The target was a bacterial nucleotide modification associated domain-containing protein.

Target sequence: MSKALLLRVGIDSGCGGTLGPIFPDSTFEYVPIPESPKYVGPRSVFYRDLPARHYGTLAQYVPARYRMAAAHYDPEFETFTYGDPTRNKRAQLLRLIDGDLLIFYAGLCPVGYRAASRLYIIGYFTVASVESMTATDSWPPTNYPHMLGNAHLRRNRPDDGLVVVCGQTRASRLLDRAIAISDEAQRATPETEKRMGIRGSLMRAIGRWVPQECIDDVLHMIIQR

Starting binder and first template: MKLEFVQKEFKSGKRRTFELEVEKEKVANLDDVILEFEKKHGIKVPEDADLDVYNPEGEFLVDPNSLAVLDKLDEEKGVTIEFTIKPE

Predicted starting complex, target first:
């Protein structure tokens, strides 16, 4: 029986001071949060180096103060990794196994039309593996080459505890078109409750399990976008 | 239901404790409970704060945003929601 965990990601008002864009056709840009300056080093990836799907780079979608900044690109959709050092989320992520779902949502702000910002599903992994890491004598670790694109492994020093989820390459995806899941107050809509079994506020980046009876419907919804 | 909120400063470990009472019918998840806390006490819980939930025995609760957690909060006085703020 598969499990599905829903996580909030991406730049927001609390981290980065903005939301990523969503356009009239529901296409969007995934804009990661900025990296903390203390972690920036030779392997850092910068917003000016991250191509936008429309044109240019992601630097165009961050406030001026972040245009030269490193991005904390996590989840990343090139090798499909998600890392988290947070005690509570590490514990949830460690319950995921091969074939489970990790579903990402973000706040997006309309561009080119008048509407309020809302929360949207933007991507997902079908889990391949989950790795728990502790600080080692060498950094980054040499025995996880498939995870080196993750923002936490690009840091100039290790986190105090880290779990990294790897997605199956052919069953993990950044969506083409975002799926609205909240109202303007960041609360799950009645449709979201019916379809996903998720209710109440979706504002905080707290992991939320999708009820078992909803998982097939959620999977069907996200693979079509 | 009655709960305890503990504000913890990251480096110093300084702690402040607050009490909150909410009507179970008005909240659907932990995020709603935190919104009620912010409204009651006029205190912002940072959106990026680490949130830890403990039962009265001090055991860490893995799934803090489940209905089972809300039912337990309603039954057991003393469940603690700890959030950490980071100094500048």
């Amino acid at each position: 029986m598969s499990k599905a965990l829903l996580l909030r990601v991406g730049i927001d008002s609390g981290c980065g001071g903005t939301l990523g864009p969503i356009f009239p056709d529901s296409t969007f840009e995934y804009v990661p949060i900025p990296e903390s300056p203390k972690y920036v080093g030779p392997r850092s990836v910068f917003y000016r180096d991250l191509p936008a799907r429309h044109y240019g780079t992601l630097a165009q979608y961050v406030p001026a103060r972040y245009r030269m900044a490193a991005a904390h690109y996590d989840p990343e959709f090139e090798t499909f990794t998600y890392g988290d050092p947070t005690r509570n989320k590490r514990a949830q992520l460690l319950r995921l196994i091969d074939g489970d779902l990790l579903i990402f949502y973000a706040g997006l702000c309309p561009v080119g039309y008048r509407a309020a910002s809302r929360l949207y599903i933007i991507g997902y992994f079908t889990v391949a593996s989950v790795e728990s890491m502790t600080a080692t004598d060498s950094w980054p670790p040499t025995n996880y080459p498939h995870m080196l694109g993750n923002a936490h492994l690009r840091r100039n020093r290790p986190d105090d505890g880290l779990v990294v989820v790897c997605g199956q390459t052919r069953a993990s995806r950044l969506l083409d078109r975002a799926i609205a899941i909240s109202d303007e107050a960041q609360r799950a809509t009645p449709e979201t409750e019916k379809r996903m079994g998720i209710r109440g506020s979706l504002m905080r980046a707290i992991g939320r399990w999708v009820p078992q009876e909803c998982i097939d419907d959620v999977l069907h919804m996200i693979i079509q976008r | 239901m009655k709960l305890e909120f503990v504000q913890k400063e990251f480096k110093s470990g300084k702690r402040r404790t607050f009490e909150l009472e909410v009507e179970k019918e008005k909240v659907a998840n932990l995020d709603d409970v935190i919104l009620e806390f912010e409204k009651k006490h006029g205190i912002k819980v940072p959106e990026d704060a680490d949130l830890d939930v403990y039962n009265p025995e001090g055991e860490f609760l893995v799934d803090p945003n489940s209905l089972a957690v809300l039912d337990k909060l309603d039954e057991e006085k003393g469940v603690t929601i700890e959030f950490t703020i980071k100094p500048e």

All structures and binding outcomes described here were computed, and none was measured.

With D31W+E47Y+Y54E, the binder ended up with far worse predicted binding, and the template was kept. In the template, helix residue D31 formed salt bridges with target R204 and R208 and hydrogen bonds to S201 and the backbone of M203 and R204. Tryptophan cannot supply that charge pairing, a plausible cause of the decline. However, the design could not be placed reliably on the target, and the three effects were not separated.

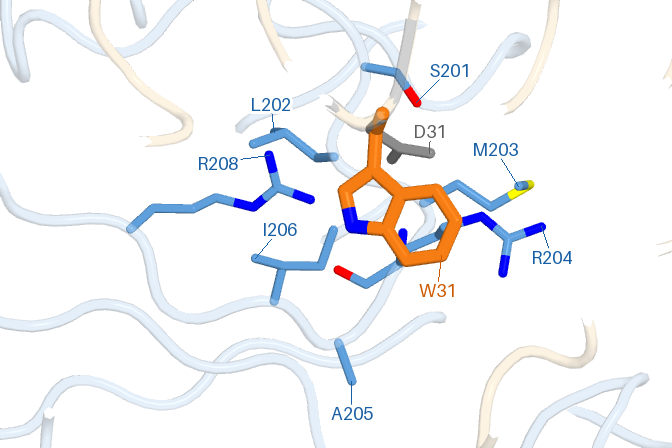
D31W is overlaid on the template's pose near target S201, R204 and R208, with the old side chain gray, the new one orange and target residues blue. In every panel, a dashed line is a polar contact in that particular model; the text follows the consensus of the predictions, so the two can differ.

The consequence of K40E+E47N+N65D was strengthened predicted binding, and this design became the template. E47N removed a negative charge close to target D12, while N65D added a salt bridge to target R208 and kept the packing against I206. Binder position 40 had no persistent contact before or after. Better charge matching probably outweighed the loss of a backbone hydrogen bond from binder P46 to target R204.

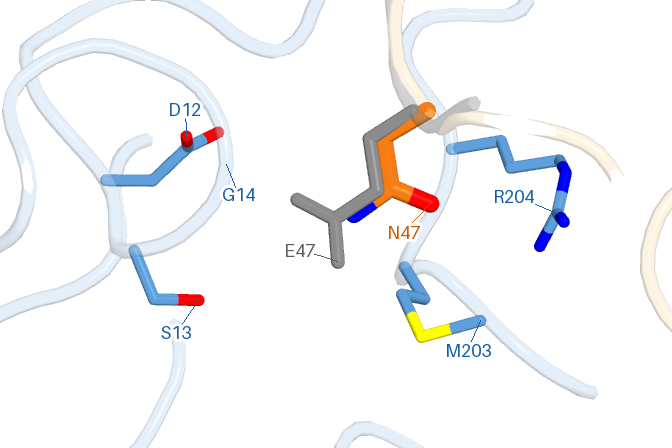
E47N is shown with target D12, M203 and R204.

The mutations D52N+F60Y+V62A were introduced, and the predicted outcome for binding was essentially no change. Binder Y60 gained a hydrogen bond to the backbone of target R87 but lacked phenylalanine's packing against N88, and V62A gave up packing against target A91. Binder position 52 only grazed R87 in either form. Gains and losses may have cancelled, and the template was retained.

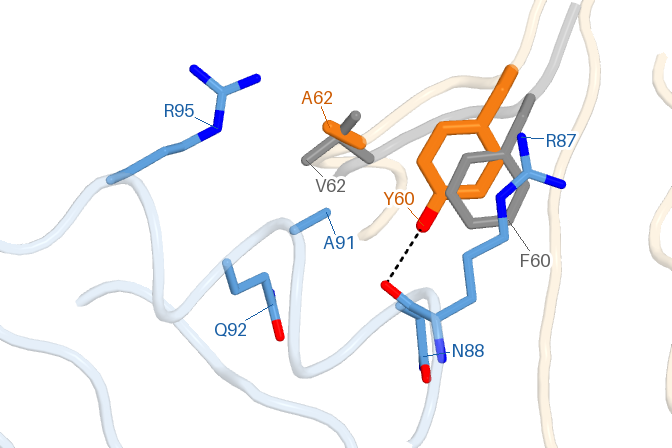
F60Y and V62A are shown with target R87, N88, A91 and Q92.

As for F10Y+D48N+E75G, the binder was predicted to bind better, and all three mutations were carried forward. N48 made only glancing contact with target C15, and binder positions 10 and 75 still had no lasting contact. Elsewhere, binder V62 and D65 gained packing against target Q92 and R208, respectively. The contacts of the mutated residues did not explain the gain.

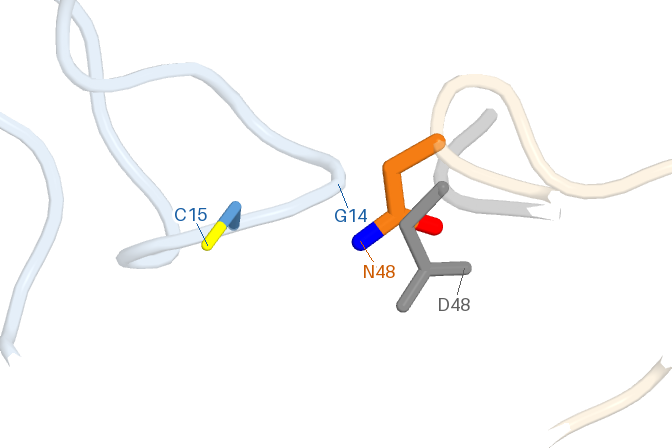
D48N is shown with target G14 and C15.

The result of N47S+F60D+D63V was greatly weakened predicted binding, so the template stayed. D63V removed a salt bridge to target R95 and both a hydrogen bond and packing with W209, leaving a backbone hydrogen bond to Q92. F60D exchanged packing against target N88 for a salt bridge to R87, while binder position 47 remained peripheral. The new charge pair apparently could not offset these losses.

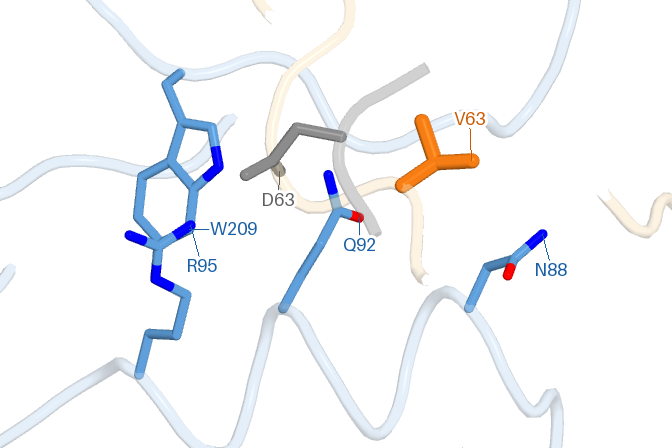
D63V is shown with target Q92, R95 and W209.

The binder was changed by Y54D+F60M+V62A, and the computed outcome was a large decline in binding. Y54D replaced a hydrogen bond to target R87 with a salt bridge, and binder M60 still packed against R87 and N88. V62A lost packing against target A91 and Q92, and binder D63 lost its hydrogen bond to Q92. Since V62A had been tolerated in an earlier combination, removing the two aromatic rings may have contributed. The design was dropped.

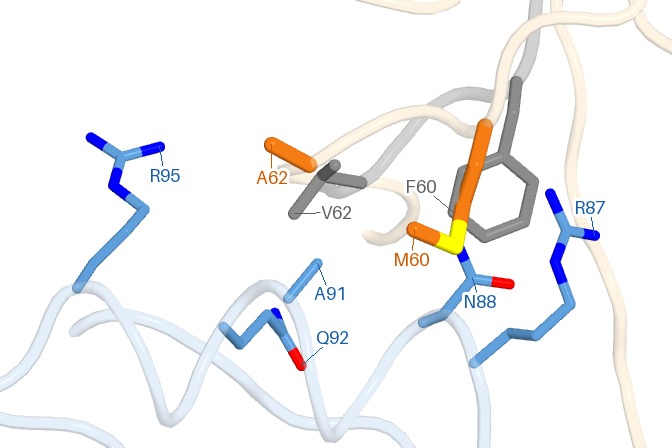
V62A and F60M are shown with target R87, N88, A91 and Q92.

With E38S+P46I+N48D, the binder ended up with much poorer modelled binding, and the template was unchanged. E38S removed a salt bridge to target R204. Binder I46 made a backbone hydrogen bond to R204 and binder D48 packed against target I206, but binder L30 and L51 both lost their packing there. Trading two leucines for an aspartate beside this hydrophobic residue was probably unfavorable.

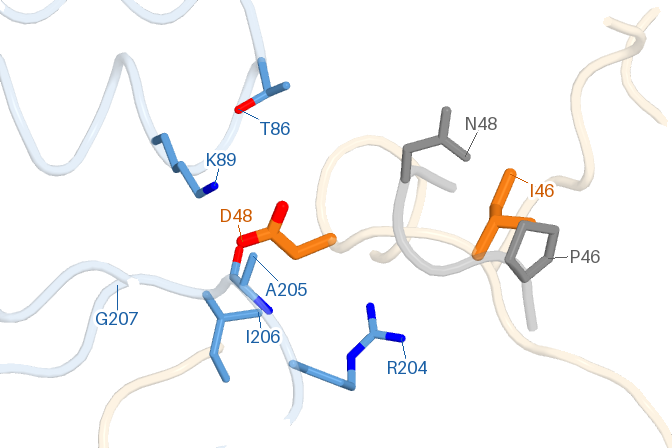
N48D and P46I are shown near target R204 and I206, with the old binder overlaid on the new pose.

The consequence of F60Y+P64M was stronger predicted binding, making this design the template. Y60 kept the ring's packing against target R87 and N88 and added hydrogen bonds to the side chain and backbone of N88. Whereas binder P64 had only brushed N88, the longer, flexible methionine packed against both N88 and target I206. These gains plausibly outweighed the lost hydrogen bond from binder D63 to target Q92, although neither mutation was tested alone.

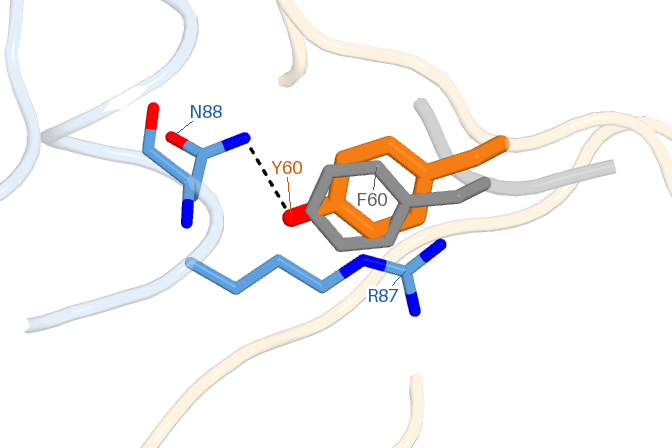
F60Y is shown with target R87 and N88.

The mutations E38Q+Y60V+M64I were made, and the outcome for predicted binding was a decline. E38Q reduced the salt bridge with target R204 to a hydrogen bond, and Y60V lost the packing and hydrogen bonds with target N88. Binder I64 preserved the packing against N88 and I206, so the other two mutations were the likelier causes. None was carried forward.

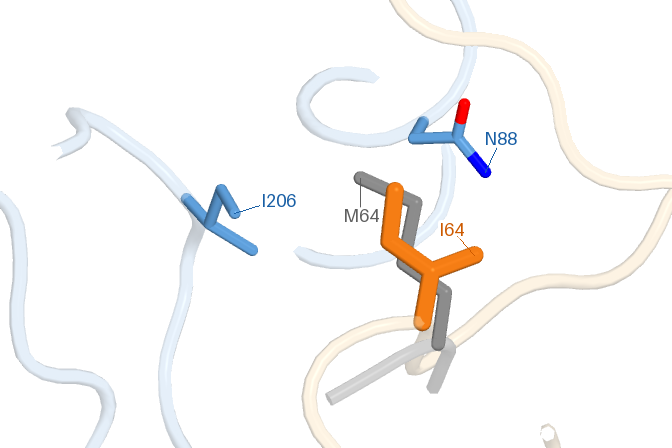
M64I is shown with target N88 and I206.

As for N29D+E38Q, the binder was predicted to bind far worse, and the template was kept. N29D lost a hydrogen bond to the backbone of target R199, and its binder neighbors A28 and D32 lost contacts with R199 and S201, respectively. Binder Q38 now scarcely reached target R204. The added negative charge found no salt bridge despite the nearby arginines, and may have disturbed the fit along this target loop.

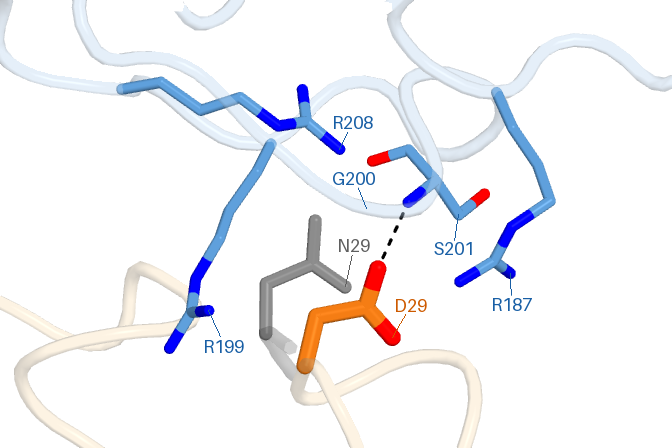
N29D is shown with target R199, G200 and S201.

The result of D50N+Y60D+D65F was sharply weakened computed binding, and the design was set aside. Y60D gave up the contacts with target R87 and N88. D65F lost the salt bridge to target R208 and the packing against I206 and R208, and its ring found no stable partner. Binder position 50 stayed marginal beside target T86, suggesting that the losses at 60 and 65 dominated.

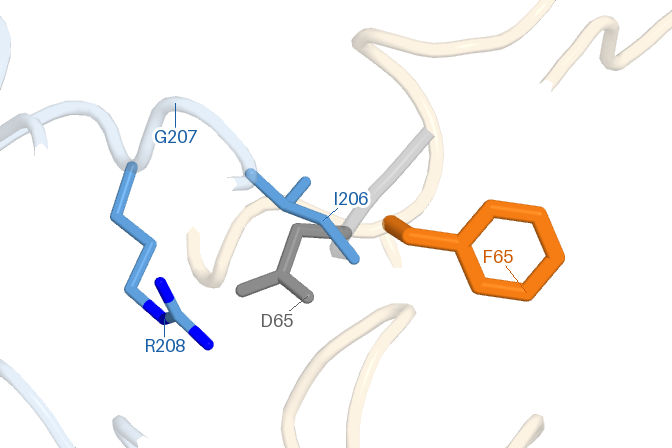
D65F is shown with target I206, G207 and R208.

The binder was changed by L30W+D32T+V45E, and the predicted outcome was a steep decline in binding. In the template, which was retained, L30 packed against target I206, D32 paired with target R187, and V45 lay against target R204. Added bulk, a lost charge pair and a charge at a packing site could each have hurt, but no dependable binding geometry emerged to distinguish them.

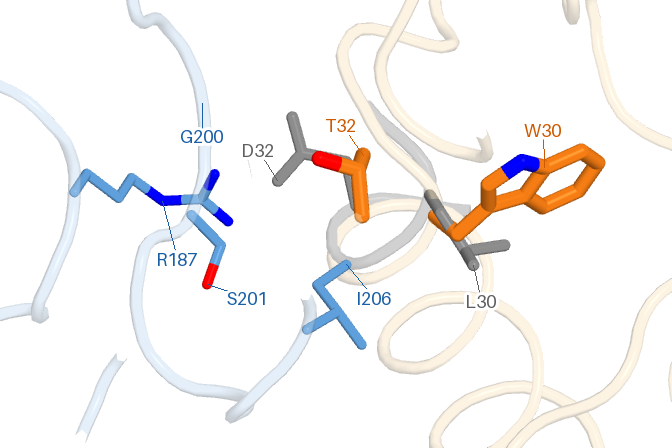
D32T and L30W are shown with target R187, S201 and I206.

With D31A+E38K+D63L, the binder ended up with far weaker predicted binding, and the template stayed. The mutations removed three carboxylates that had paired with target R204, R208 and R95, and put a lysine where one had faced R204. The design's placement was too uncertain to assign new contacts, but lost charge complementarity was a likely cause.

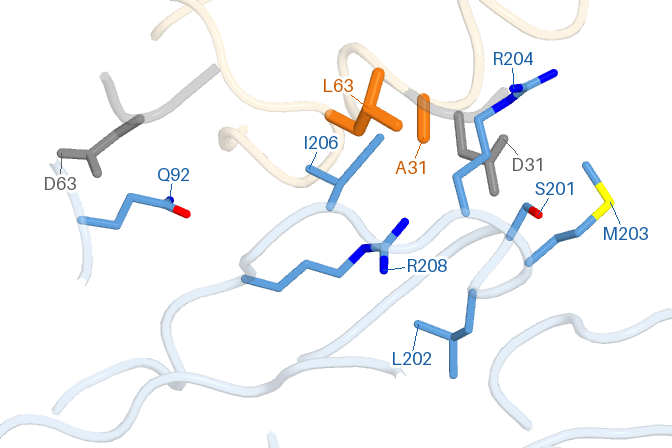
D31A and D63L are overlaid on the template's pose near target Q92, S201, R204 and R208.

The consequence of D31S+D65L was greatly weakened modelled binding, and neither mutation was kept. Binder S31 retained the hydrogen bond to target S201 but lost those to the backbone of M203 and R204, along with the salt bridges to R204 and R208. Binder L65, like F65 earlier, made no sustained contact. Target R208 thus lost both acidic partners, which probably contributed to the decline.

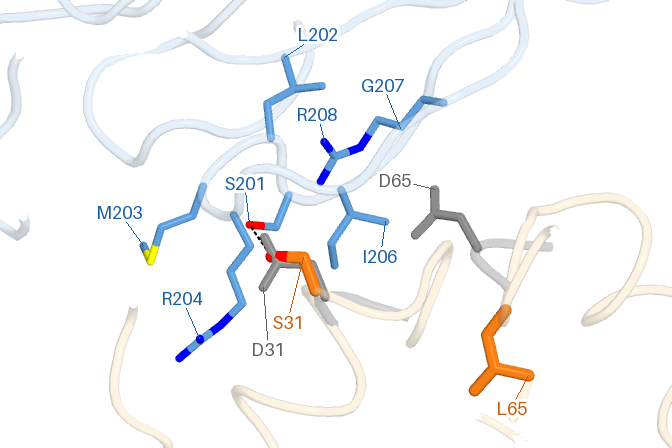
D31S and D65L are shown with target S201, R204, I206 and R208.

The mutations L51R+Y60D+M64F were introduced, and the outcome for predicted binding was a large decline, leaving the template in place. L51R brought a positive charge close to target R204, and both it and M64F lost packing against target I206. Y60D gained a salt bridge to target R87 but abandoned N88. Repulsion and lost packing probably acted together.

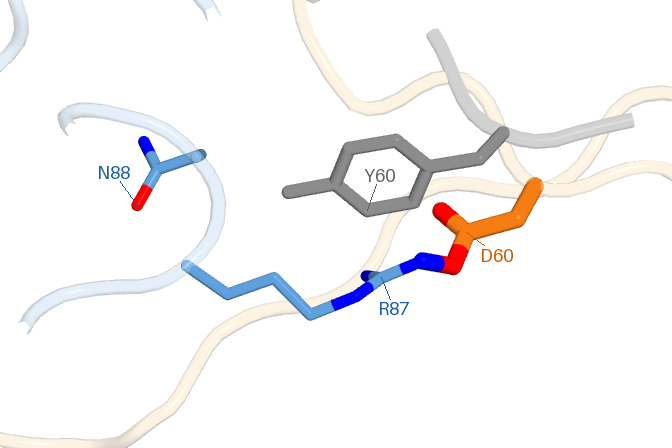
Y60D is shown with target R87 and N88.

The best design overall carried F10Y+K40E+E47N+D48N+F60Y+P64M+N65D+E75G. It was predicted to bind far better than the starting binder, with a confidently modelled interface.

Final sequence: MKLEFVQKEYKSGKRRTFELEVEKEKVANLDDVILEFEKEHGIKVPNNADLDVYNPEGEYLVDMDSLAVLDKLDGEKGVTIEFTIKPE

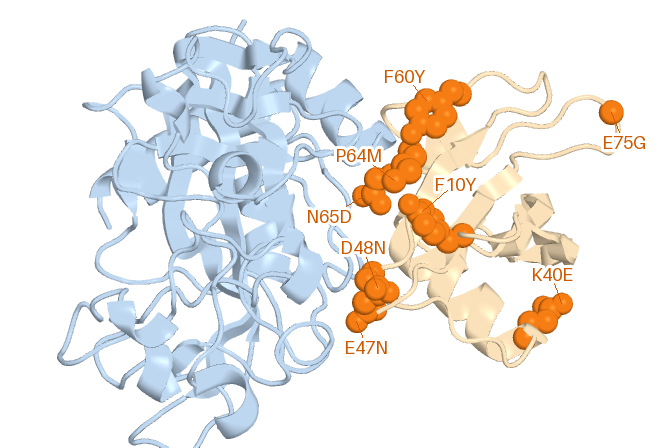
The final complex is shown with the target pale blue, the binder pale orange and side chains that differ from the start as orange spheres.

Taken together, the predictions favored well-placed acidic side chains against this arginine-rich site, although mutations were always combined and individual roles were inferred. Binder D31 engaged target R204, R208 and the adjoining loop backbone, and every design that replaced it had far worse predicted binding. Binder D32, E38, D63 and D65 paired with target R187, R204, R95 and R208, respectively. Around these charges, the predictions favored aliphatic side chains at binder positions 30, 51 and 64 against target I206, valine at 62 against target A91 and Q92, tyrosines at 54 and 60 hydrogen bonding to target R87 and N88, and asparagine at 29 along the target backbone.

The predictions argued against positive charge near target R204, negative charge near target D12, and hydrophobic replacements for binder D31, D63 or D65. They also argued against adding acids indiscriminately: every design with an acid at binder position 29, 45, 54 or 60 was predicted to bind far worse, even when it formed a new salt bridge to target R87.